# Designing a minibinder against a Caenorhabditis brenneri SKP1 protein

The target was the SKP1 component dimerisation domain-containing protein from Caenorhabditis brenneri.

Target sequence: MCAAIEVPVKFKDEEKPSILREARIIKMCPVLKRALEVKNANWETEGLKMEDPIELPITKEAGDFCFTYGDKYVQPDVEKDEPSLDQYKEANEKGLEELKLILEAASFFEMSSFMHCLGFVTAKKLNDKPVEEIAKYIGVDCLPETPMFSEADGWIHAPNELFQNN

Starting binder sequence: SSDDEEEVEELIDELMEKLGGNALLVYFLAMIKKQVKKQMKKTGKVSKTDLYLLIIIRMFIKKFLGDDDDDDLDEKLREILKKFFRRR

Every structure and binding outcome here was predicted by computation, and none was measured in an experiment.

## Trial 1: L53F/R86N

In the starting binder, L53 on helix 3 lay against the target's V131 and I134, while R86 in the tail touched the target's W155. With L53F/R86N, the design was predicted to bind far more weakly. F53 kept only I134, and N86 had no lasting contact. The ring may have fitted poorly where leucine sat, though either substitution could have been responsible. The starting design remained the running best.

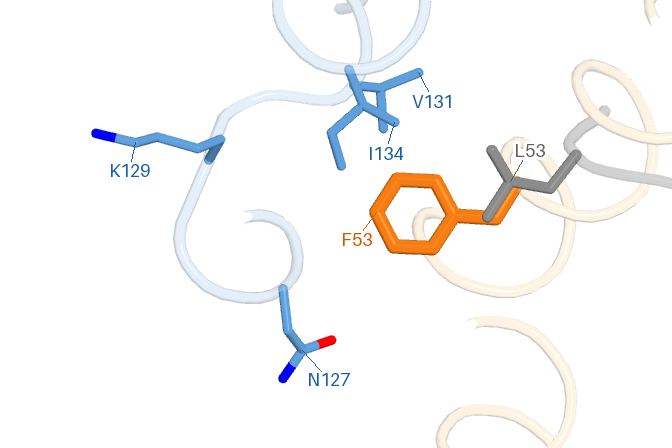
Binder substitution L53F near target V131 and I134, with the old side chain gray, the new one orange and target residues blue. Throughout, dashed lines are the polar contacts of just the one model drawn; the discussion ignores those that don't recur across predictions.

## Trial 2: Y27K/F28Y/F85D

Y27K/F28Y/F85D changed three aromatic binder residues. On helix 2, Y27 had hydrogen-bonded to the target's H116 and P76 backbone, and F28 had nestled among target A123, L126, N127 and I134. In the tail, F85 had met target F149 and I156.

Predicted binding was far weaker, and the binder could not be placed reliably. Adding charges and a hydroxyl at largely nonpolar contacts probably cost too much in combination.

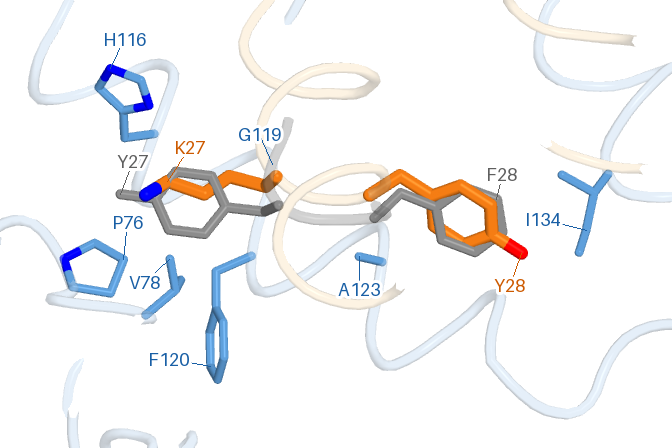
Binder substitutions Y27K/F28Y with target P76, H116, A123 and I134.

## Trial 3: L24N/F28K

The binder's L24 rested against target T122, A123, L126 and Y137, sharing a patch with F28 one helical turn away. The L24N/F28K variant was predicted to bind far more weakly. Its position on the target was uncertain, but burying an amide and a charge would plausibly have stripped them of water without supplying new partners.

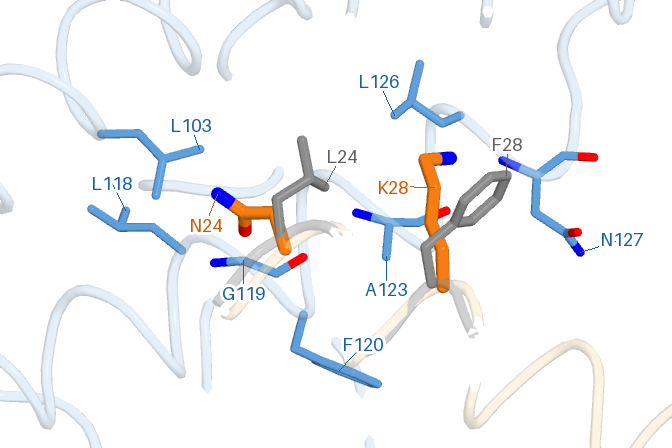
Binder substitutions L24N/F28K, overlaid on the earlier pose, near target A123, L126 and N127.

## Trial 4: D74E/L77A

On binder helix 4, D74 touched the target's F163, and L77 grazed the target's L162. D74E/L77A gave far weaker predicted binding, with no dependable arrangement of the complex. Such modest contacts did not explain the loss, although shortening L77 might have loosened the binder's own fold.

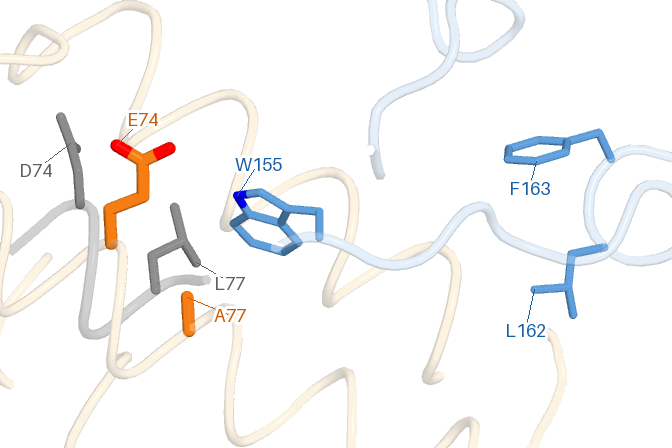
Binder substitutions D74E/L77A with target W155, L162 and F163.

## Trial 5: K34E/L77Y

K34E/L77Y reversed the charge of a helix 2 lysine that hydrogen-bonded to the target's K80 backbone, and enlarged the leucine beside target L162. This design was predicted to bind far more weakly, and its contacts could not be trusted. E34 could no longer donate that side-chain hydrogen bond and may have been repelled by the target's acidic E79, D81 and E82. The tyrosine may also have contributed.

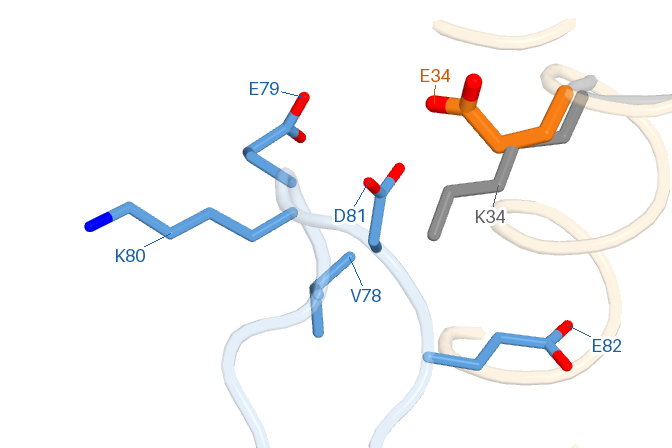
Binder substitution K34E, overlaid on the earlier pose, beside target E79, K80, D81 and E82.

## Trial 6: R58Q/R78S/R88Q

R58Q/R78S/R88Q removed three binder arginines. R58 had touched target L162, R78 had touched target F163, and R88 had no consistent partner. The prediction was for far weaker binding, without a reliable placement. Losing positive charge against an acid-rich target was one possible cause.

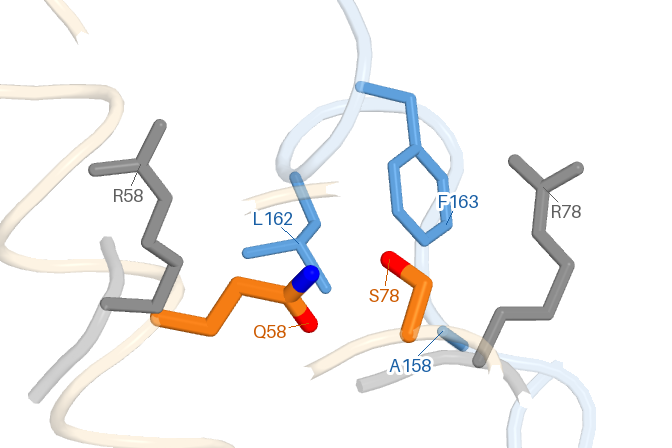
Binder substitutions R58Q/R78S, overlaid on the earlier pose, near target L162 and F163.

## Trial 7: L24N/F60Y/F64L

On binder helix 3, F60 covered target I138 and V140, and F64 lay over target G139. L24N/F60Y/F64L altered both, along with the leucine facing target A123 and L126. The variant was predicted to bind far more weakly, and no clear binding mode emerged. Polar groups at 24 and 60 may have suited these greasy surfaces poorly.

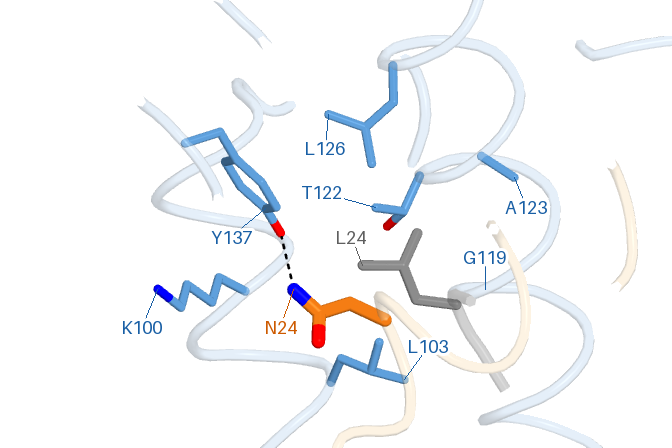
Binder substitution L24N among target T122, A123, L126 and Y137.

## Trial 8: Y52R/F85W

Y52R/F85W replaced a helix 3 tyrosine that leaned on target V131 and M148, and the tail phenylalanine beside target F149 and I156. This design was predicted to bind more tightly and became the running best, so both substitutions were carried forward.

R52 still touched V131 and formed salt bridges with the target's E132 and E145, while W85 met target E145, M148 and I156. Arginine seemed well matched here, with a hydrocarbon stem for the valine and a charged tip for the glutamates, although its effect was not separated from the tryptophan's.

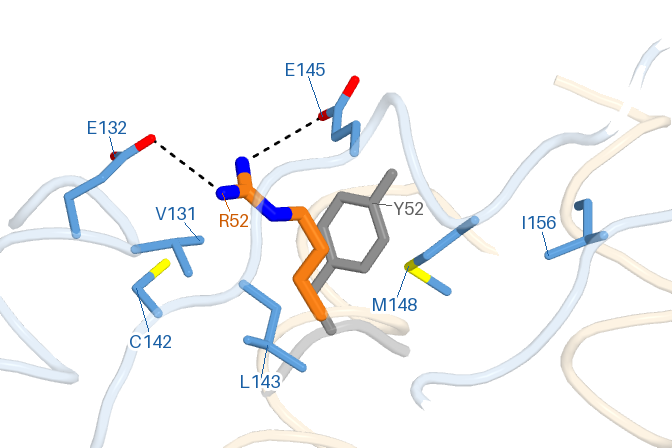
Binder substitution Y52R with target V131, E132, E145 and M148.

## Trial 9: Y27L/F28D/R52L

Y27L/F28D/R52L replaced the binder's tyrosine at target P76 and H116, its phenylalanine at target L126 and I134, and its arginine between target E132 and E145. Binding was predicted to be far weaker than for the running best, and the geometry was unresolved. Leucine could not make the salt bridges, and aspartate probably put a charge against a hydrophobic patch.

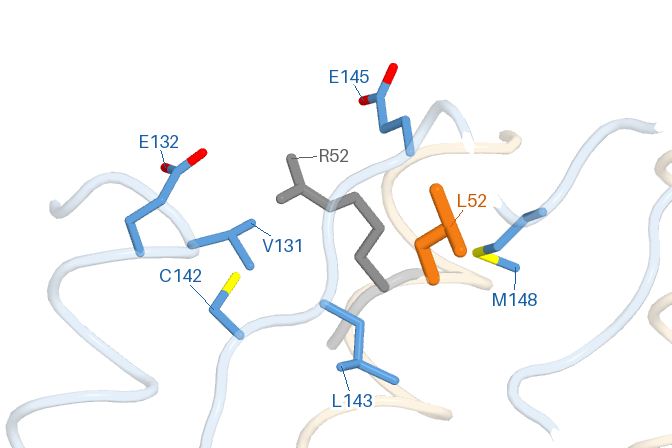
Binder substitution R52L, overlaid on the earlier pose, near target V131, E132 and E145.

## Trial 10: K62W/R86L

The binder's K62 hydrogen-bonded to the backbone of target L162, while R86 did the same at target G154 and also touched I156. K62W/R86L left predicted binding about the same, and the running best stood. W62 now lay against target E161, and L86 against target F149. Either those hydrogen bonds were worth little or the new contacts compensated.

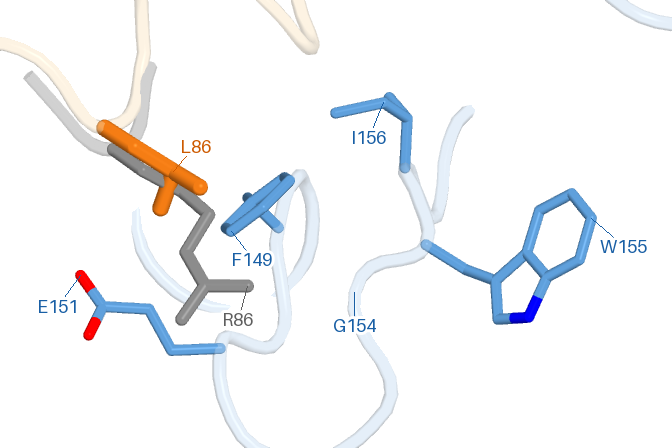
Binder substitution R86L with target F149, G154 and I156.

## Trial 11: L24A/R58K/L81D

L24A/R58K/L81D trimmed the leucine that touched target G119, T122, A123, L126 and Y137, and changed the binder residues facing target L162 and F163. The variant was predicted to bind about as tightly as the running best and was not kept.

A24 reached only T122, K58 had no stable partner, and D81 merely brushed the target. The binder shifted, however, bringing its M31 to target F120 and its K48 to target E145, which may have offset the losses.

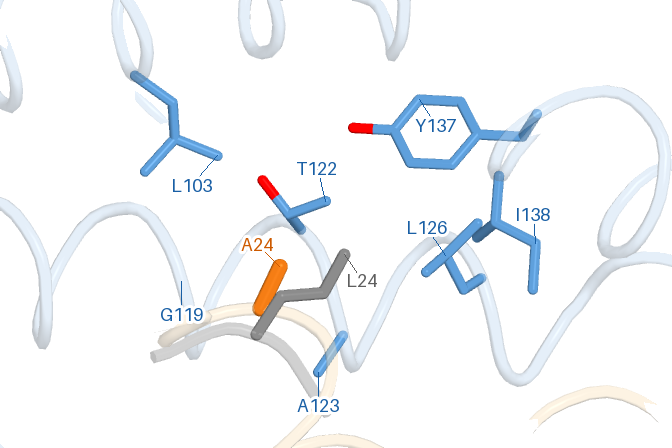
Binder substitution L24A among target T122, A123, L126 and Y137.

## Trial 12: L24F/Y27D/W85K

L24F/Y27D/W85K enlarged that same leucine and replaced two aromatic residues with charged ones. Y27 had contacted target P76, V78, H116 and F120, and W85 had contacted target E145, M148 and I156. Predicted binding hardly changed, so the running best stayed.

In a shifted pose, F24 added target I138, D27 retained V78 and a hydrogen bond to H116, and K85 made no lasting contact. The binder's K33 also gained a salt bridge with target E79. These gains may have balanced the missing rings.

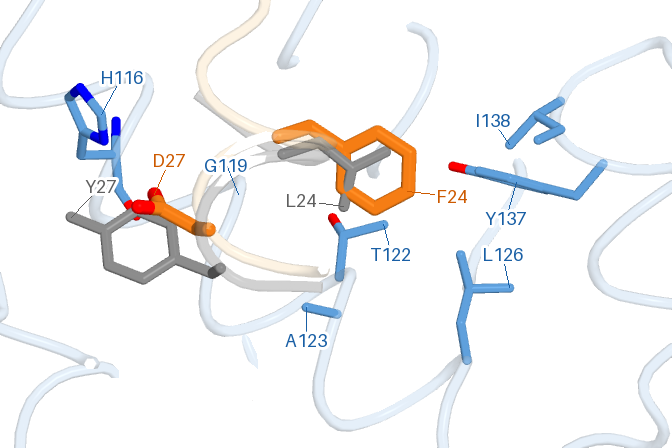
Binder substitutions L24F/Y27D with target H116, L126, Y137 and I138.

## Trial 13: F60H/D74Q

F60H/D74Q changed the binder's ring over target I138 and V140 and its aspartate beside target F163. The resulting design was predicted to bind far more weakly. H60 hydrogen-bonded to the I138 backbone but gave up the nonpolar contacts, Q74 lost F163, and the binder's I56 slipped off V140. The hydrogen bond was probably poor payment for hydrophobic coverage, though D74Q may have shared the blame.

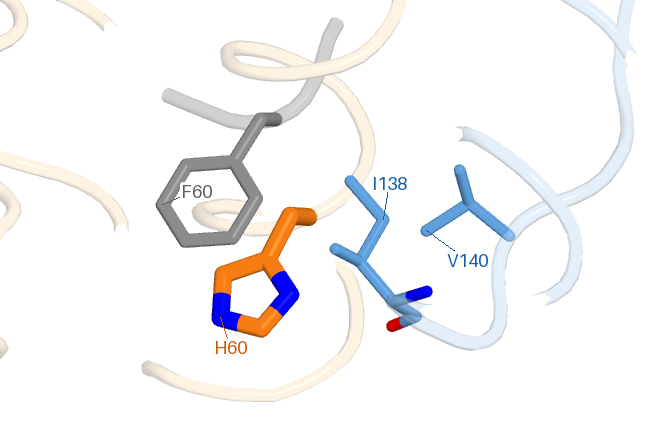
Binder substitution F60H beside target I138 and V140.

## Trial 14: Y27I/K63L/L81Q

The binder's Y27 hydrogen-bonded to target P76 and H116, K63 bonded to the backbone of target G139, and L81 touched target F163. After Y27I/K63L/L81Q, predicted binding was far weaker and no trustworthy pose remained. Neither isoleucine nor leucine could supply those side-chain hydrogen bonds, whereas D27 had kept the one to H116, a difference that may have mattered.

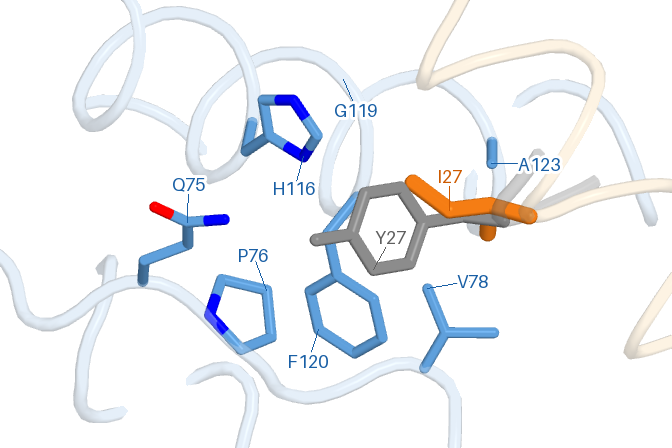
Binder substitution Y27I, overlaid on the earlier pose, near target P76, V78, H116 and F120.

## Trial 15: L24F/Q35Y/I55L

L24F/Q35Y/I55L changed the leucine facing target A123 and L126, a glutamine hydrogen-bonded to target N127, and an isoleucine against target M148 and L162. This combination was predicted to bind far more weakly, with its placement in doubt. Since F24 had been tolerated in trial 12, suspicion fell more on Q35Y or I55L, although F24 had different company there.

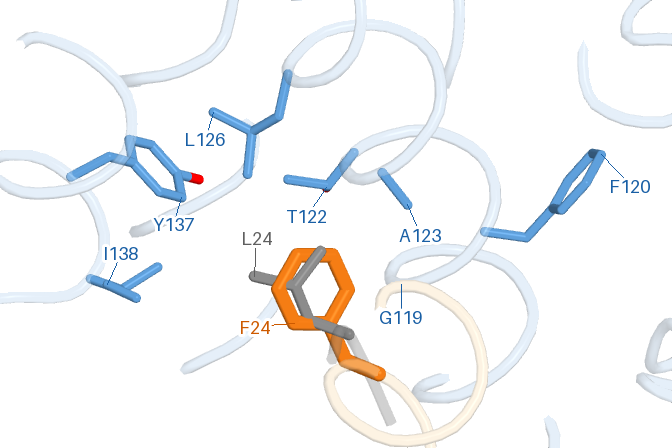
Binder substitution L24F, overlaid on the earlier pose, among target A123, L126 and Y137.

## Trial 16: R52Y/W85L

R52Y/W85L restored tyrosine in place of the arginine paired with target E132 and E145, and shrank the tryptophan against target E145, M148 and I156. Far weaker binding was predicted. The binder moved, Y52 touched target V131 and L162 with the salt bridges gone, and L85 only skimmed L162. Because trial 12 had tolerated losing W85, the arginine seemed the more important loss, though it was never tested alone.

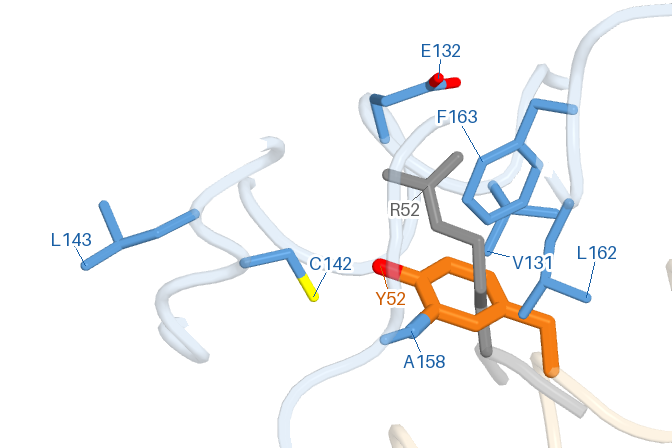
Binder substitution R52Y with target V131, E132 and L162.

## Trial 17: A23M/M31I/M59Q

On binder helix 2, A23 touched target M115 and H116, and M31 touched target A123, K124 and N127. On helix 3, M59 met target D141 and L162. With A23M/M31I/M59Q, the design was predicted to bind more tightly, and all three substitutions entered the running best.

M23 kept the same partners, I31 kept A123 and K124, and Q59 lay against target V140 while hydrogen-bonding to the D141 backbone. Glutamine plausibly suited the exposed backbone of that loop, but a fuller fit at 23 or the change at 31 could also have helped.

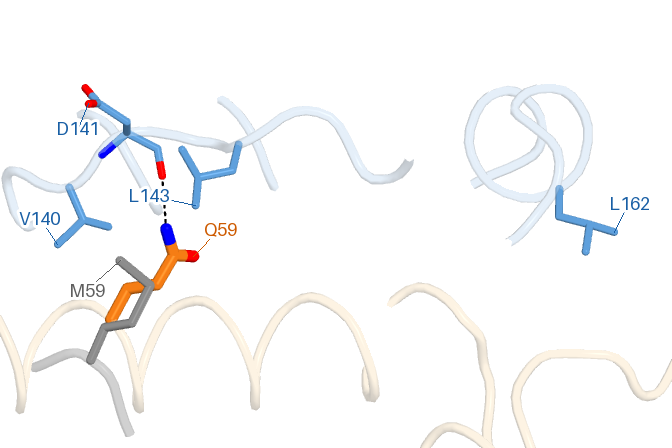
Binder substitution M59Q with target V140, D141, L143 and L162.

## Trial 18: K48L/I56V

On binder helix 3, K48 had no regular partner, while I56 sat among target V131, A135, I138 and V140. K48L/I56V made no appreciable difference to predicted binding and was not carried forward. L48 reached target E145, V56 held only A135 and I138, and the binder's Q59 lost its hydrogen bond. The new contact may have compensated, or the lost ones may have been dispensable.

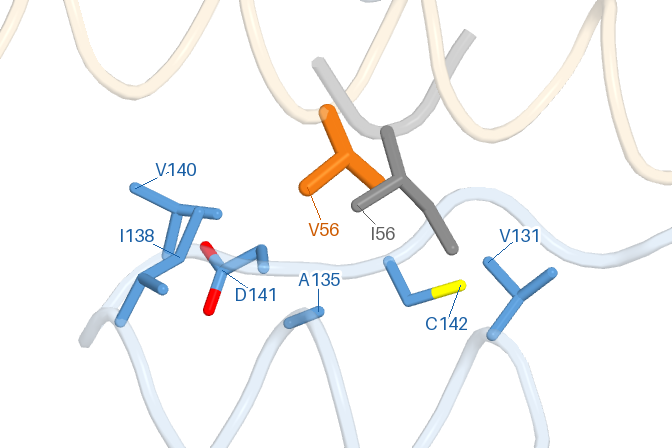
Binder substitution I56V among target V131, A135, I138 and V140.

## A23M/M31I/Y52R/M59Q/F85W and what the target wanted

The overall best design came from trial 17. It had a confidently modelled interface and was predicted to bind far more tightly than the starting design.

Final binder sequence: SSDDEEEVEELIDELMEKLGGNMLLVYFLAIIKKQVKKQMKKTGKVSKTDLRLLIIIRQFIKKFLGDDDDDDLDEKLREILKKFWRRR

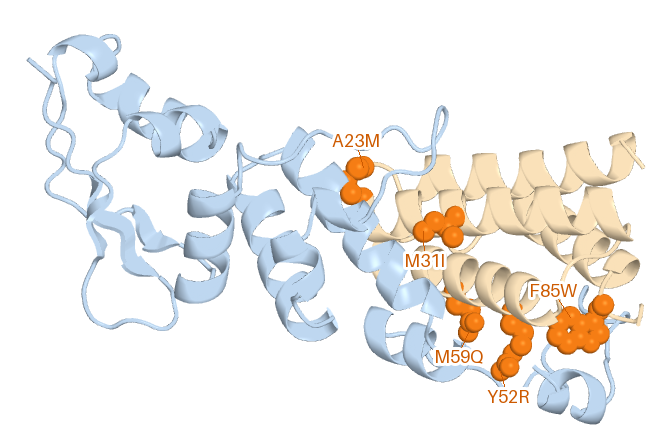
The whole final complex, with the target pale blue, the binder pale orange and side chains that differ from the start as orange spheres.

Every trial combined substitutions, so the preferences at single positions remained inferences. The predictions favored a hydrophobic core on binder helices 2 and 3, with F28, L53, I56 and F60 covering the target's L126, V131, I134, I138 and V140. Valine was tolerated at 56, and binder position 24 accepted alanine or phenylalanine in shifted poses.

Around that core, they favored polar side chains with specific partners, most clearly arginine at binder position 52 for the target's E132 and E145. The best design also placed hydrogen-bonding groups at 27 for target H116, at 35 for target N127, and at 34, 59 and 63 for the backbone of target loops. Binder positions 62, 85 and 86 appeared more forgiving.

The predictions disfavored combinations that put polar groups at binder positions 24, 28 or 60, a ring at 53 or an acid at 34, as well as those that altered D74 or L77, removed several arginines together, or gave up the salt bridges at 52.